The target is a DUF892 family protein from Chlorobiaceae.

Target sequence: MNTSTSENNLQDTATPKPDILHRLSPGEQEQLRAYIDHIIREKTDGIEELYQAIAMIAKYIPRFVLIPLMVDHIRPAIAAGVCRHMGIEQSAGYANDLPLEYFSEVSKHLDDVTMAGVVGRMKKHQAEKFIHYELQHHLLHMFEIAEHLDERMLSIIARHVTLPEHSDDLLEHPHRELIRRIRDKQ

Starting minibinder sequence: SRQTYLALFLMAELVFEYVERNYSPGRARRINDLLEEFIPDDFIAFYREMRRRGPTEDEFEELREFLS

All structures and binding changes described here are computed predictions, not experimental measurements.

Suppose the binder carries F38I. Does it become a poorer binder of the target?

Yes, it is predicted to be a far poorer one. In the parent sequence, F38 on the binder's second helix nestles against target residues I47, L50, Y51 and I78. With isoleucine there, the binder cannot be placed on the target with confidence. The smaller, branched side chain may cover this hydrophobic patch less fully, but without a reliable structure that is only an inference about this particular sequence.

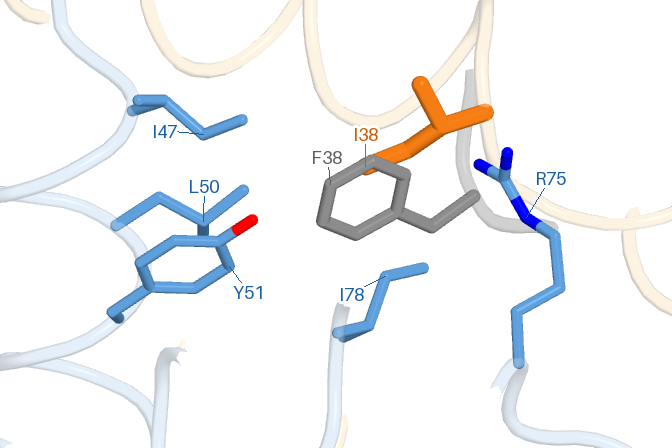
F38I overlaid on the parent's pose, with the old side chain in gray, the new one in orange and target residues I47, L50, Y51, R75 and I78 in blue. Throughout, dashed lines are the polar contacts of just the one model drawn; only those that persist from model to model count as bonds in the text.

Before F38M goes on an order sheet, does it hurt binding?

Yes, predicted binding suffers badly. Methionine keeps binder position 38 hydrophobic but puts a flexible chain where a rigid ring meets target I47, L50, Y51 and I78. No dependable pose emerges, which suggests that hydrophobic character alone is not enough in this background.

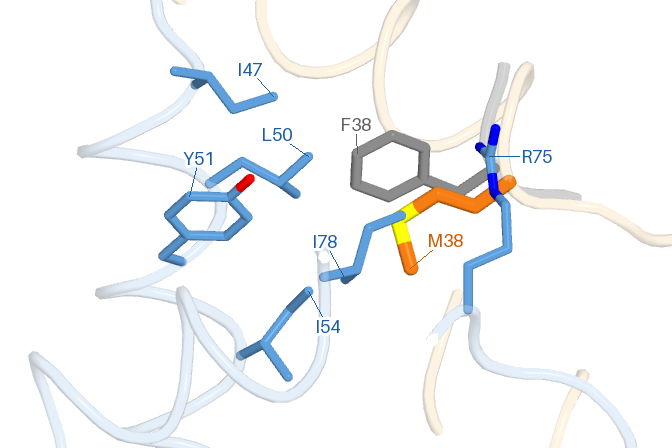
F38M with target residues I47, L50, Y51, I54, R75 and I78.

Is R27K a good idea or a bad idea for binding?

A bad idea, as modelled binding drops. R27, on the binder's second helix, forms salt bridges with target D45 and E49, whereas lysine pairs only with E49. Nearby, binder R30 loses its hydrogen bonds to the backbone of target E42 and D45, although binder I31 gains contact with target G46. Since the charge is unchanged, arginine's longer reach and broad tip are probably what let it span these acidic residues.

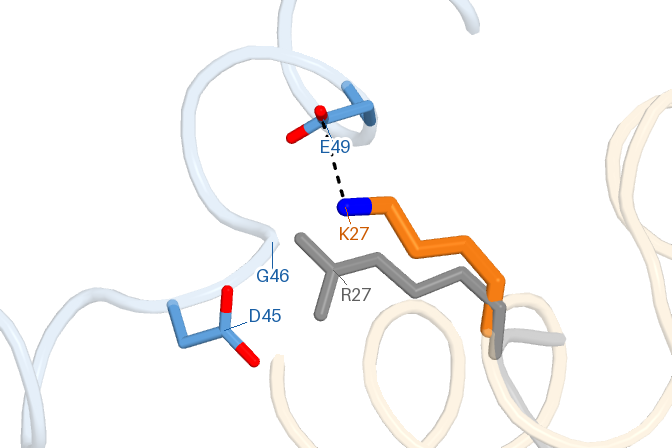
R27K with target residues D45, G46 and E49.

What is the predicted consequence of L35F for target engagement?

Probably little or no change. L35, also on the binder's second helix, rests against target L50. Phenylalanine keeps that contact and extends to target I54, so there appears to be room for a ring, but the added contact brings no clear benefit. The parent sequence keeps leucine.

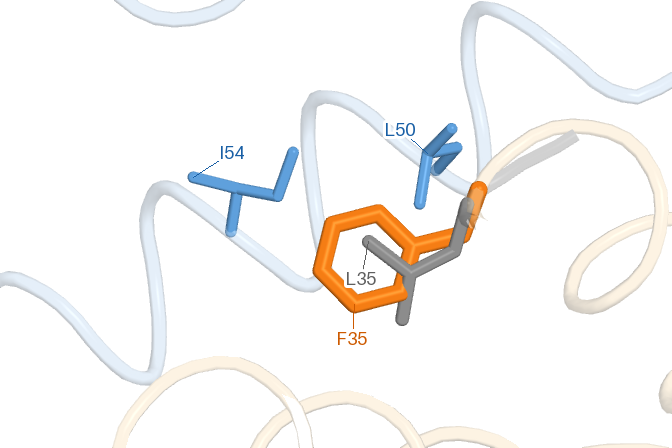
L35F with target residues L50 and I54.

Which direction does binding move with F38Y?

Steeply downward, in the prediction. Tyrosine retains the ring that lies against target I47, L50, Y51 and I78 and adds only a hydroxyl, yet the variant has no trustworthy bound arrangement. One plausible reason is the cost of pushing a polar group into a largely nonpolar patch.

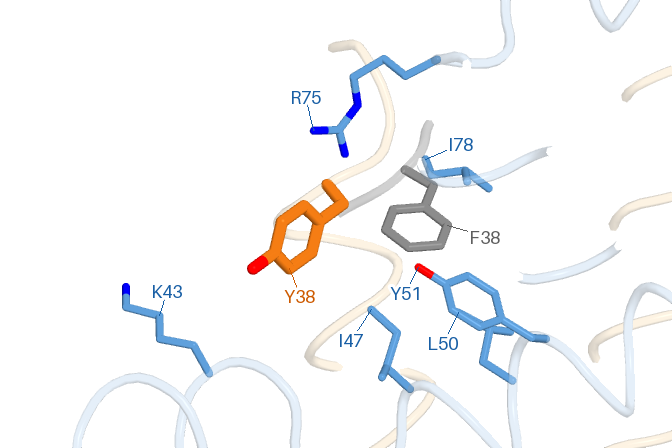
F38Y overlaid on the parent's pose, with target residues K43, I47, L50, Y51, R75 and I78.

Is complex formation favoured or disfavoured by R30G+L67G?

It is computed to be strongly disfavoured, and the binder's placement becomes uncertain. In the parent sequence, R30 on the second helix hydrogen-bonds to the backbone of target E42, K43 and D45, while L67 on the fourth helix touches target V65. Glycine removes both side chains and also tends to destabilise helices. This variant cannot show how much each substitution contributes.

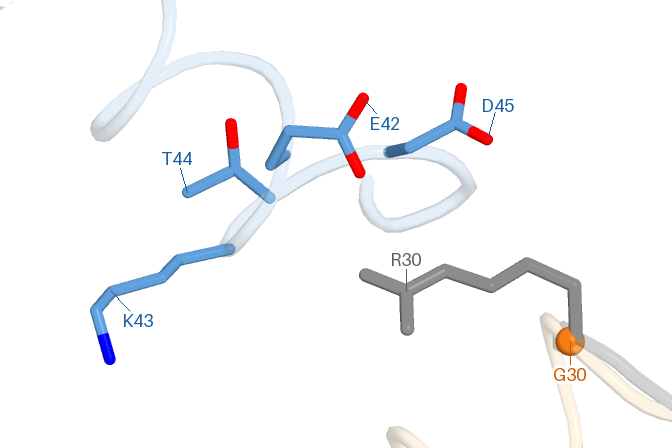
The R30G substitution with target residues E42, K43, T44 and D45.

Suppose T4Q is present. Does that make a poorer binder?

No, the prediction is a better one. T4, on the binder's first helix, contacts only target L69. Glutamine keeps that contact, lies against target H73 and forms hydrogen bonds with D72 and H73, while binder M11 picks up target I61. The longer amide side chain seems to reach polar partners that threonine cannot. T4Q is carried forward into the parent sequence.

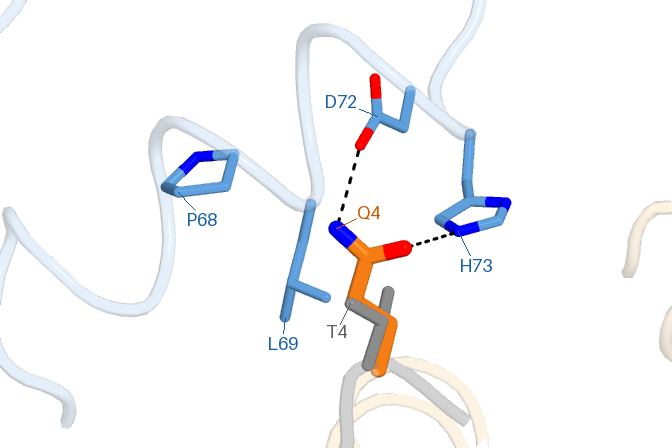
T4Q with target residues P68, L69, D72 and H73.

Before ordering S68F, should one expect it to hurt binding?

Yes, binding is expected to suffer. S68, the binder's last residue, only grazes target F64, and phenylalanine there finds no lasting contact with the target. The contacts do not explain the loss, and serine stays.

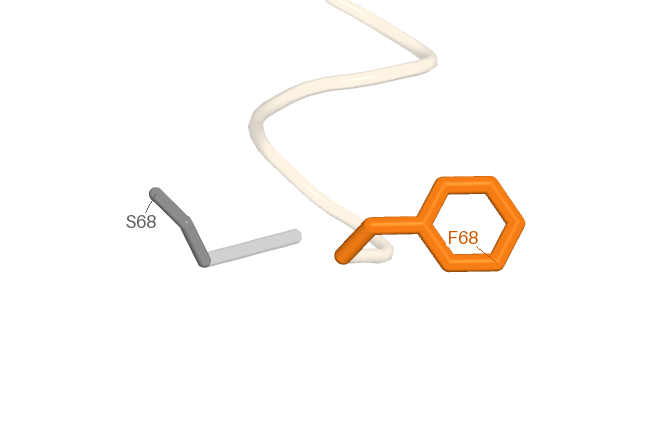
S68F with the parent overlaid on the variant's pose, and no target residue near enough to draw.

How about M11F: good or bad for binding?

Neither, really, as predicted binding holds about steady. M11, on the binder's first helix, sits against target I61 and L66. Phenylalanine keeps these and adds I54, I57 and A58. This hydrophobic surface apparently accepts either side chain without rewarding the larger one, so methionine remains.

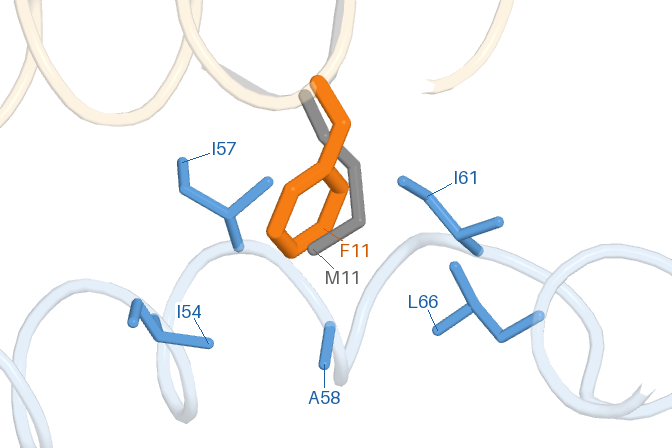
M11F with target residues I54, I57, A58, I61 and L66.

What is R30N predicted to do to target engagement?

Probably weaken it greatly. Arginine's hydrogen bonds to the backbone of target E42, K43 and D45 disappear, and asparagine makes no persistent contact in their place. The binder also shifts, so that its Y18 loses a hydrogen bond to target Q52 and its F38 leaves target Y51. Asparagine can donate hydrogen bonds, but it is likely too short to reach the backbone at the end of this target helix.

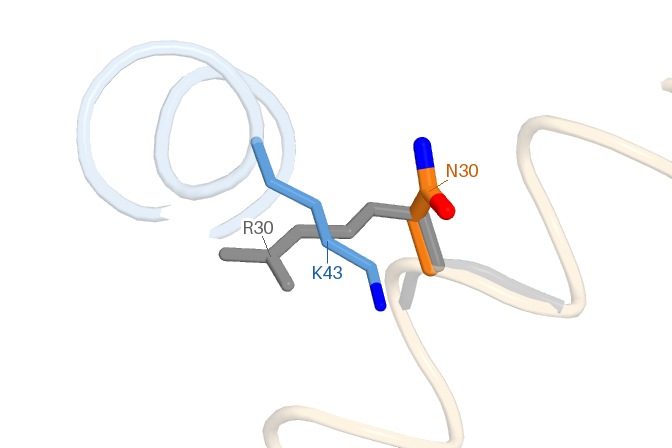
R30N with target residue K43, the parent overlaid on the variant's pose.

Which way does binding go with L8Q?

Modelled binding goes a long way down. L8, on the binder's first helix, presses against target L69 and H73, and glutamine keeps only H73. Binder Q4 also loses its packing and hydrogen bond with H73, while binder Y18 gives up its hydrogen bond to target Q52 and gains contact with I57. Leucine may provide a nonpolar footing that holds the neighbouring polar contacts in place.

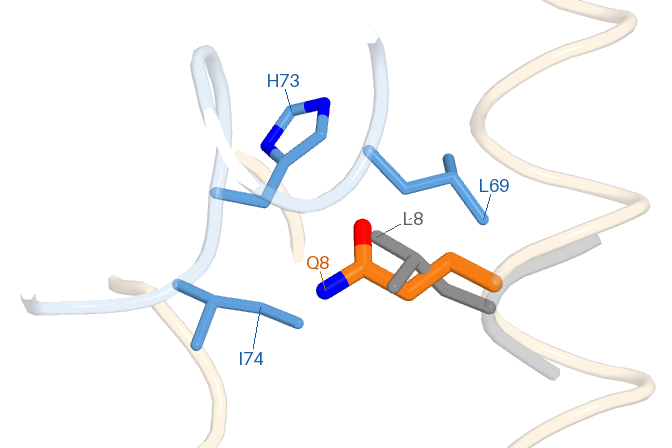
L8Q with target residues L69, H73 and I74.

Does I31V favour or disfavour complex formation?

It is predicted to disfavour it heavily. I31, on the binder's second helix, fits against target E49 and L50. Valine is just one carbon smaller, yet no convincing complex is found for it. A close fit may matter here, though there is no reliable structure to confirm that.

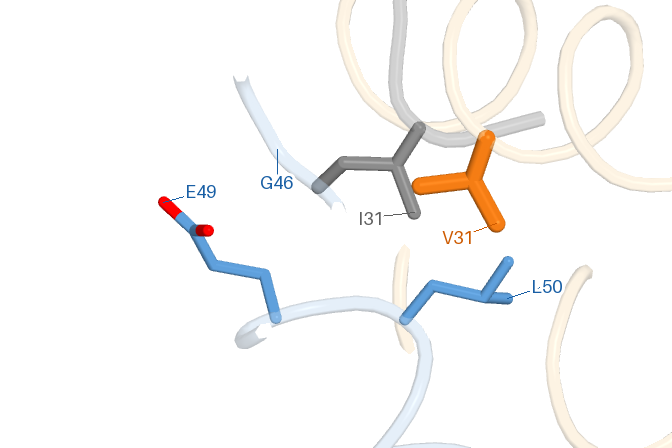
I31V overlaid on the parent's pose, with target residues G46, E49 and L50.

Suppose the binder has F38I+L67Q. Is it a poorer binder?

No, it is computed to be a better one. Binder I38 keeps target L50 and I78 but gives up phenylalanine's contacts with I47 and Y51. Binder Q67 loses leucine's contact with target V65 and has no regular partner on the target. These losses do not explain the gain. F38I alone fares far worse in the starting sequence, but here both T4Q and L67Q accompany it, so its effect seems to depend on context and neither new substitution can take the credit alone. Both join T4Q in the parent sequence.

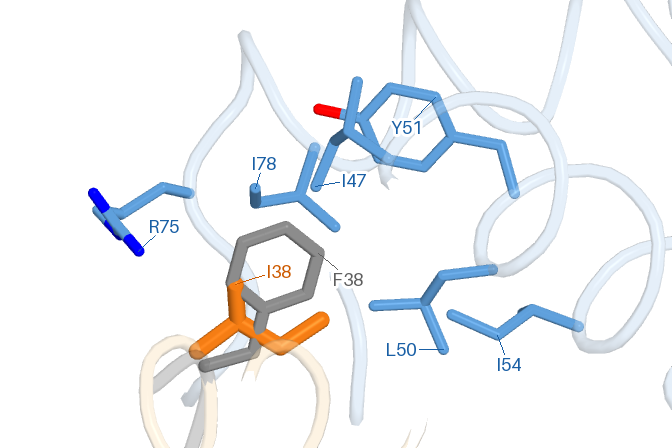
The F38I substitution with target residues I47, L50, Y51, I54, R75 and I78.

Before Y18I is sent for synthesis, does it harm binding?

Yes, predicted binding weakens. Y18, on the binder's first helix, hydrogen-bonds to target Q52 and lies across A53 and M56. Isoleucine keeps M56 and gains I57 but loses Q52 and A53. A long aromatic side chain with a polar tip probably suits this partly polar surface better, and tyrosine is retained.

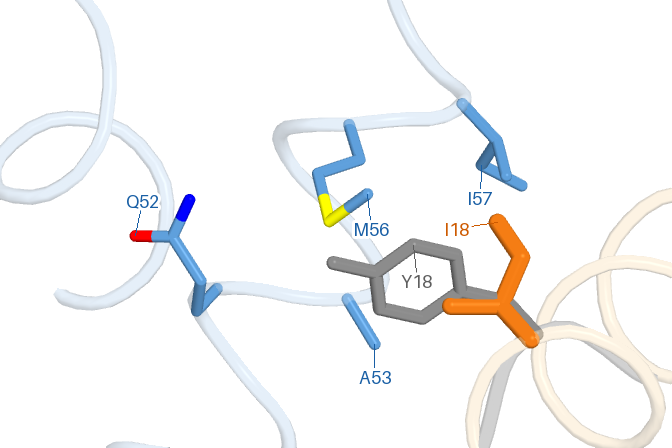
Y18I with target residues Q52, A53, M56 and I57.

Is M11F a good or a bad idea in the current parent sequence?

Neither, with modelled binding much the same. Binder M11 now touches target A58, I61 and L66, and phenylalanine adds I54 and I57. As in the earlier background, broader contact brings no clear advantage, and the substitution is not kept.

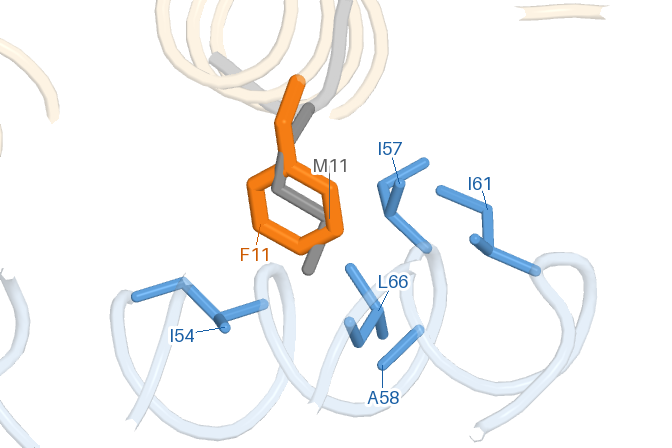
M11F with target residues I54, I57, A58, I61 and L66.

What consequence is predicted for target engagement with F16R?

Probably stronger engagement. Position 16 is on the binder's first helix, and neither phenylalanine nor arginine there makes sustained contact with the target, so the contacts offer no explanation. A charged side chain may suit this part of the binder better than a hydrophobic ring, but that is conjecture. F16R is carried forward.

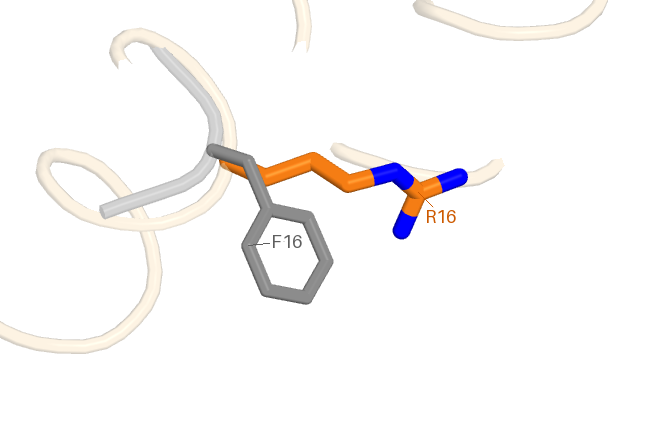
F16R, with no target residue near enough to draw.

Which variant ranks best overall?

The one carrying T4Q+F16R+F38I+L67Q, which is predicted to bind far better than the starting sequence and has a confidently modelled interface.

Its sequence: SRQQYLALFLMAELVREYVERNYSPGRARRINDLLEEIIPDDFIAFYREMRRRGPTEDEFEELREFQS

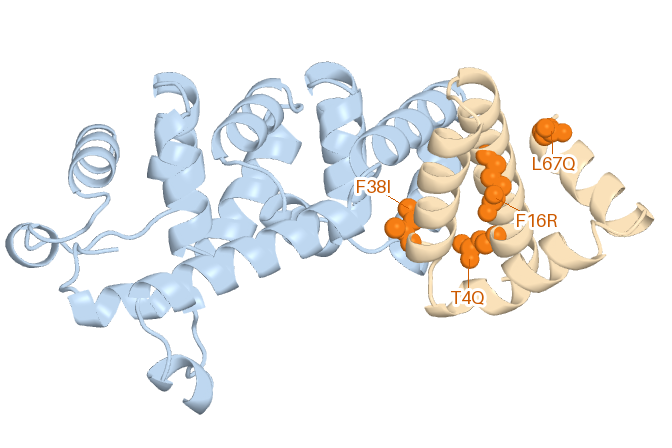
The whole final complex, with the target in pale blue, the binder in pale orange and the side chains that differ from the start as orange spheres.

So what does this target want from a binder?

The predictions favour a hydrophobic face built from the binder's first two helices, with long polar side chains at its edges. On the first helix, A7 and L8 cover target L69, while M11, L14 and V15 meet the surface formed by target I54, I57, A58, I61 and L66. Position 8 does much better with leucine than glutamine, and position 11 accepts methionine or phenylalanine. Position 18 prefers tyrosine to isoleucine against target A53 and M56, although its hydrogen bond to Q52 is absent from the final model. On the second helix, I31, L34, L35 and I38 supply nonpolar contact around target I47, L50 and I78, with phenylalanine tolerated at position 35.

At one edge, the predictions favour arginine at binder position 27 for target D45 and E49, and at position 30 for the backbone of target E42, K43 and D45. At the other, they favour glutamine at position 4 for target D72 and H73. In the final model, binder Y5, L8, P40 and D42 also gather around H73, and binder F66 meets target V65.

The changes to avoid, by these predictions, are shortening either of those arginines, trimming I31, making position 8 polar and placing phenylalanine at position 68. Position 38 calls for caution, since every lone replacement tried for its phenylalanine fares far worse and isoleucine succeeds only alongside Q4 and Q67. Extra hydrophobic contact does not by itself improve predicted binding, while arginine at position 16 helps without any steady contact, so each substitution is best judged within the whole sequence.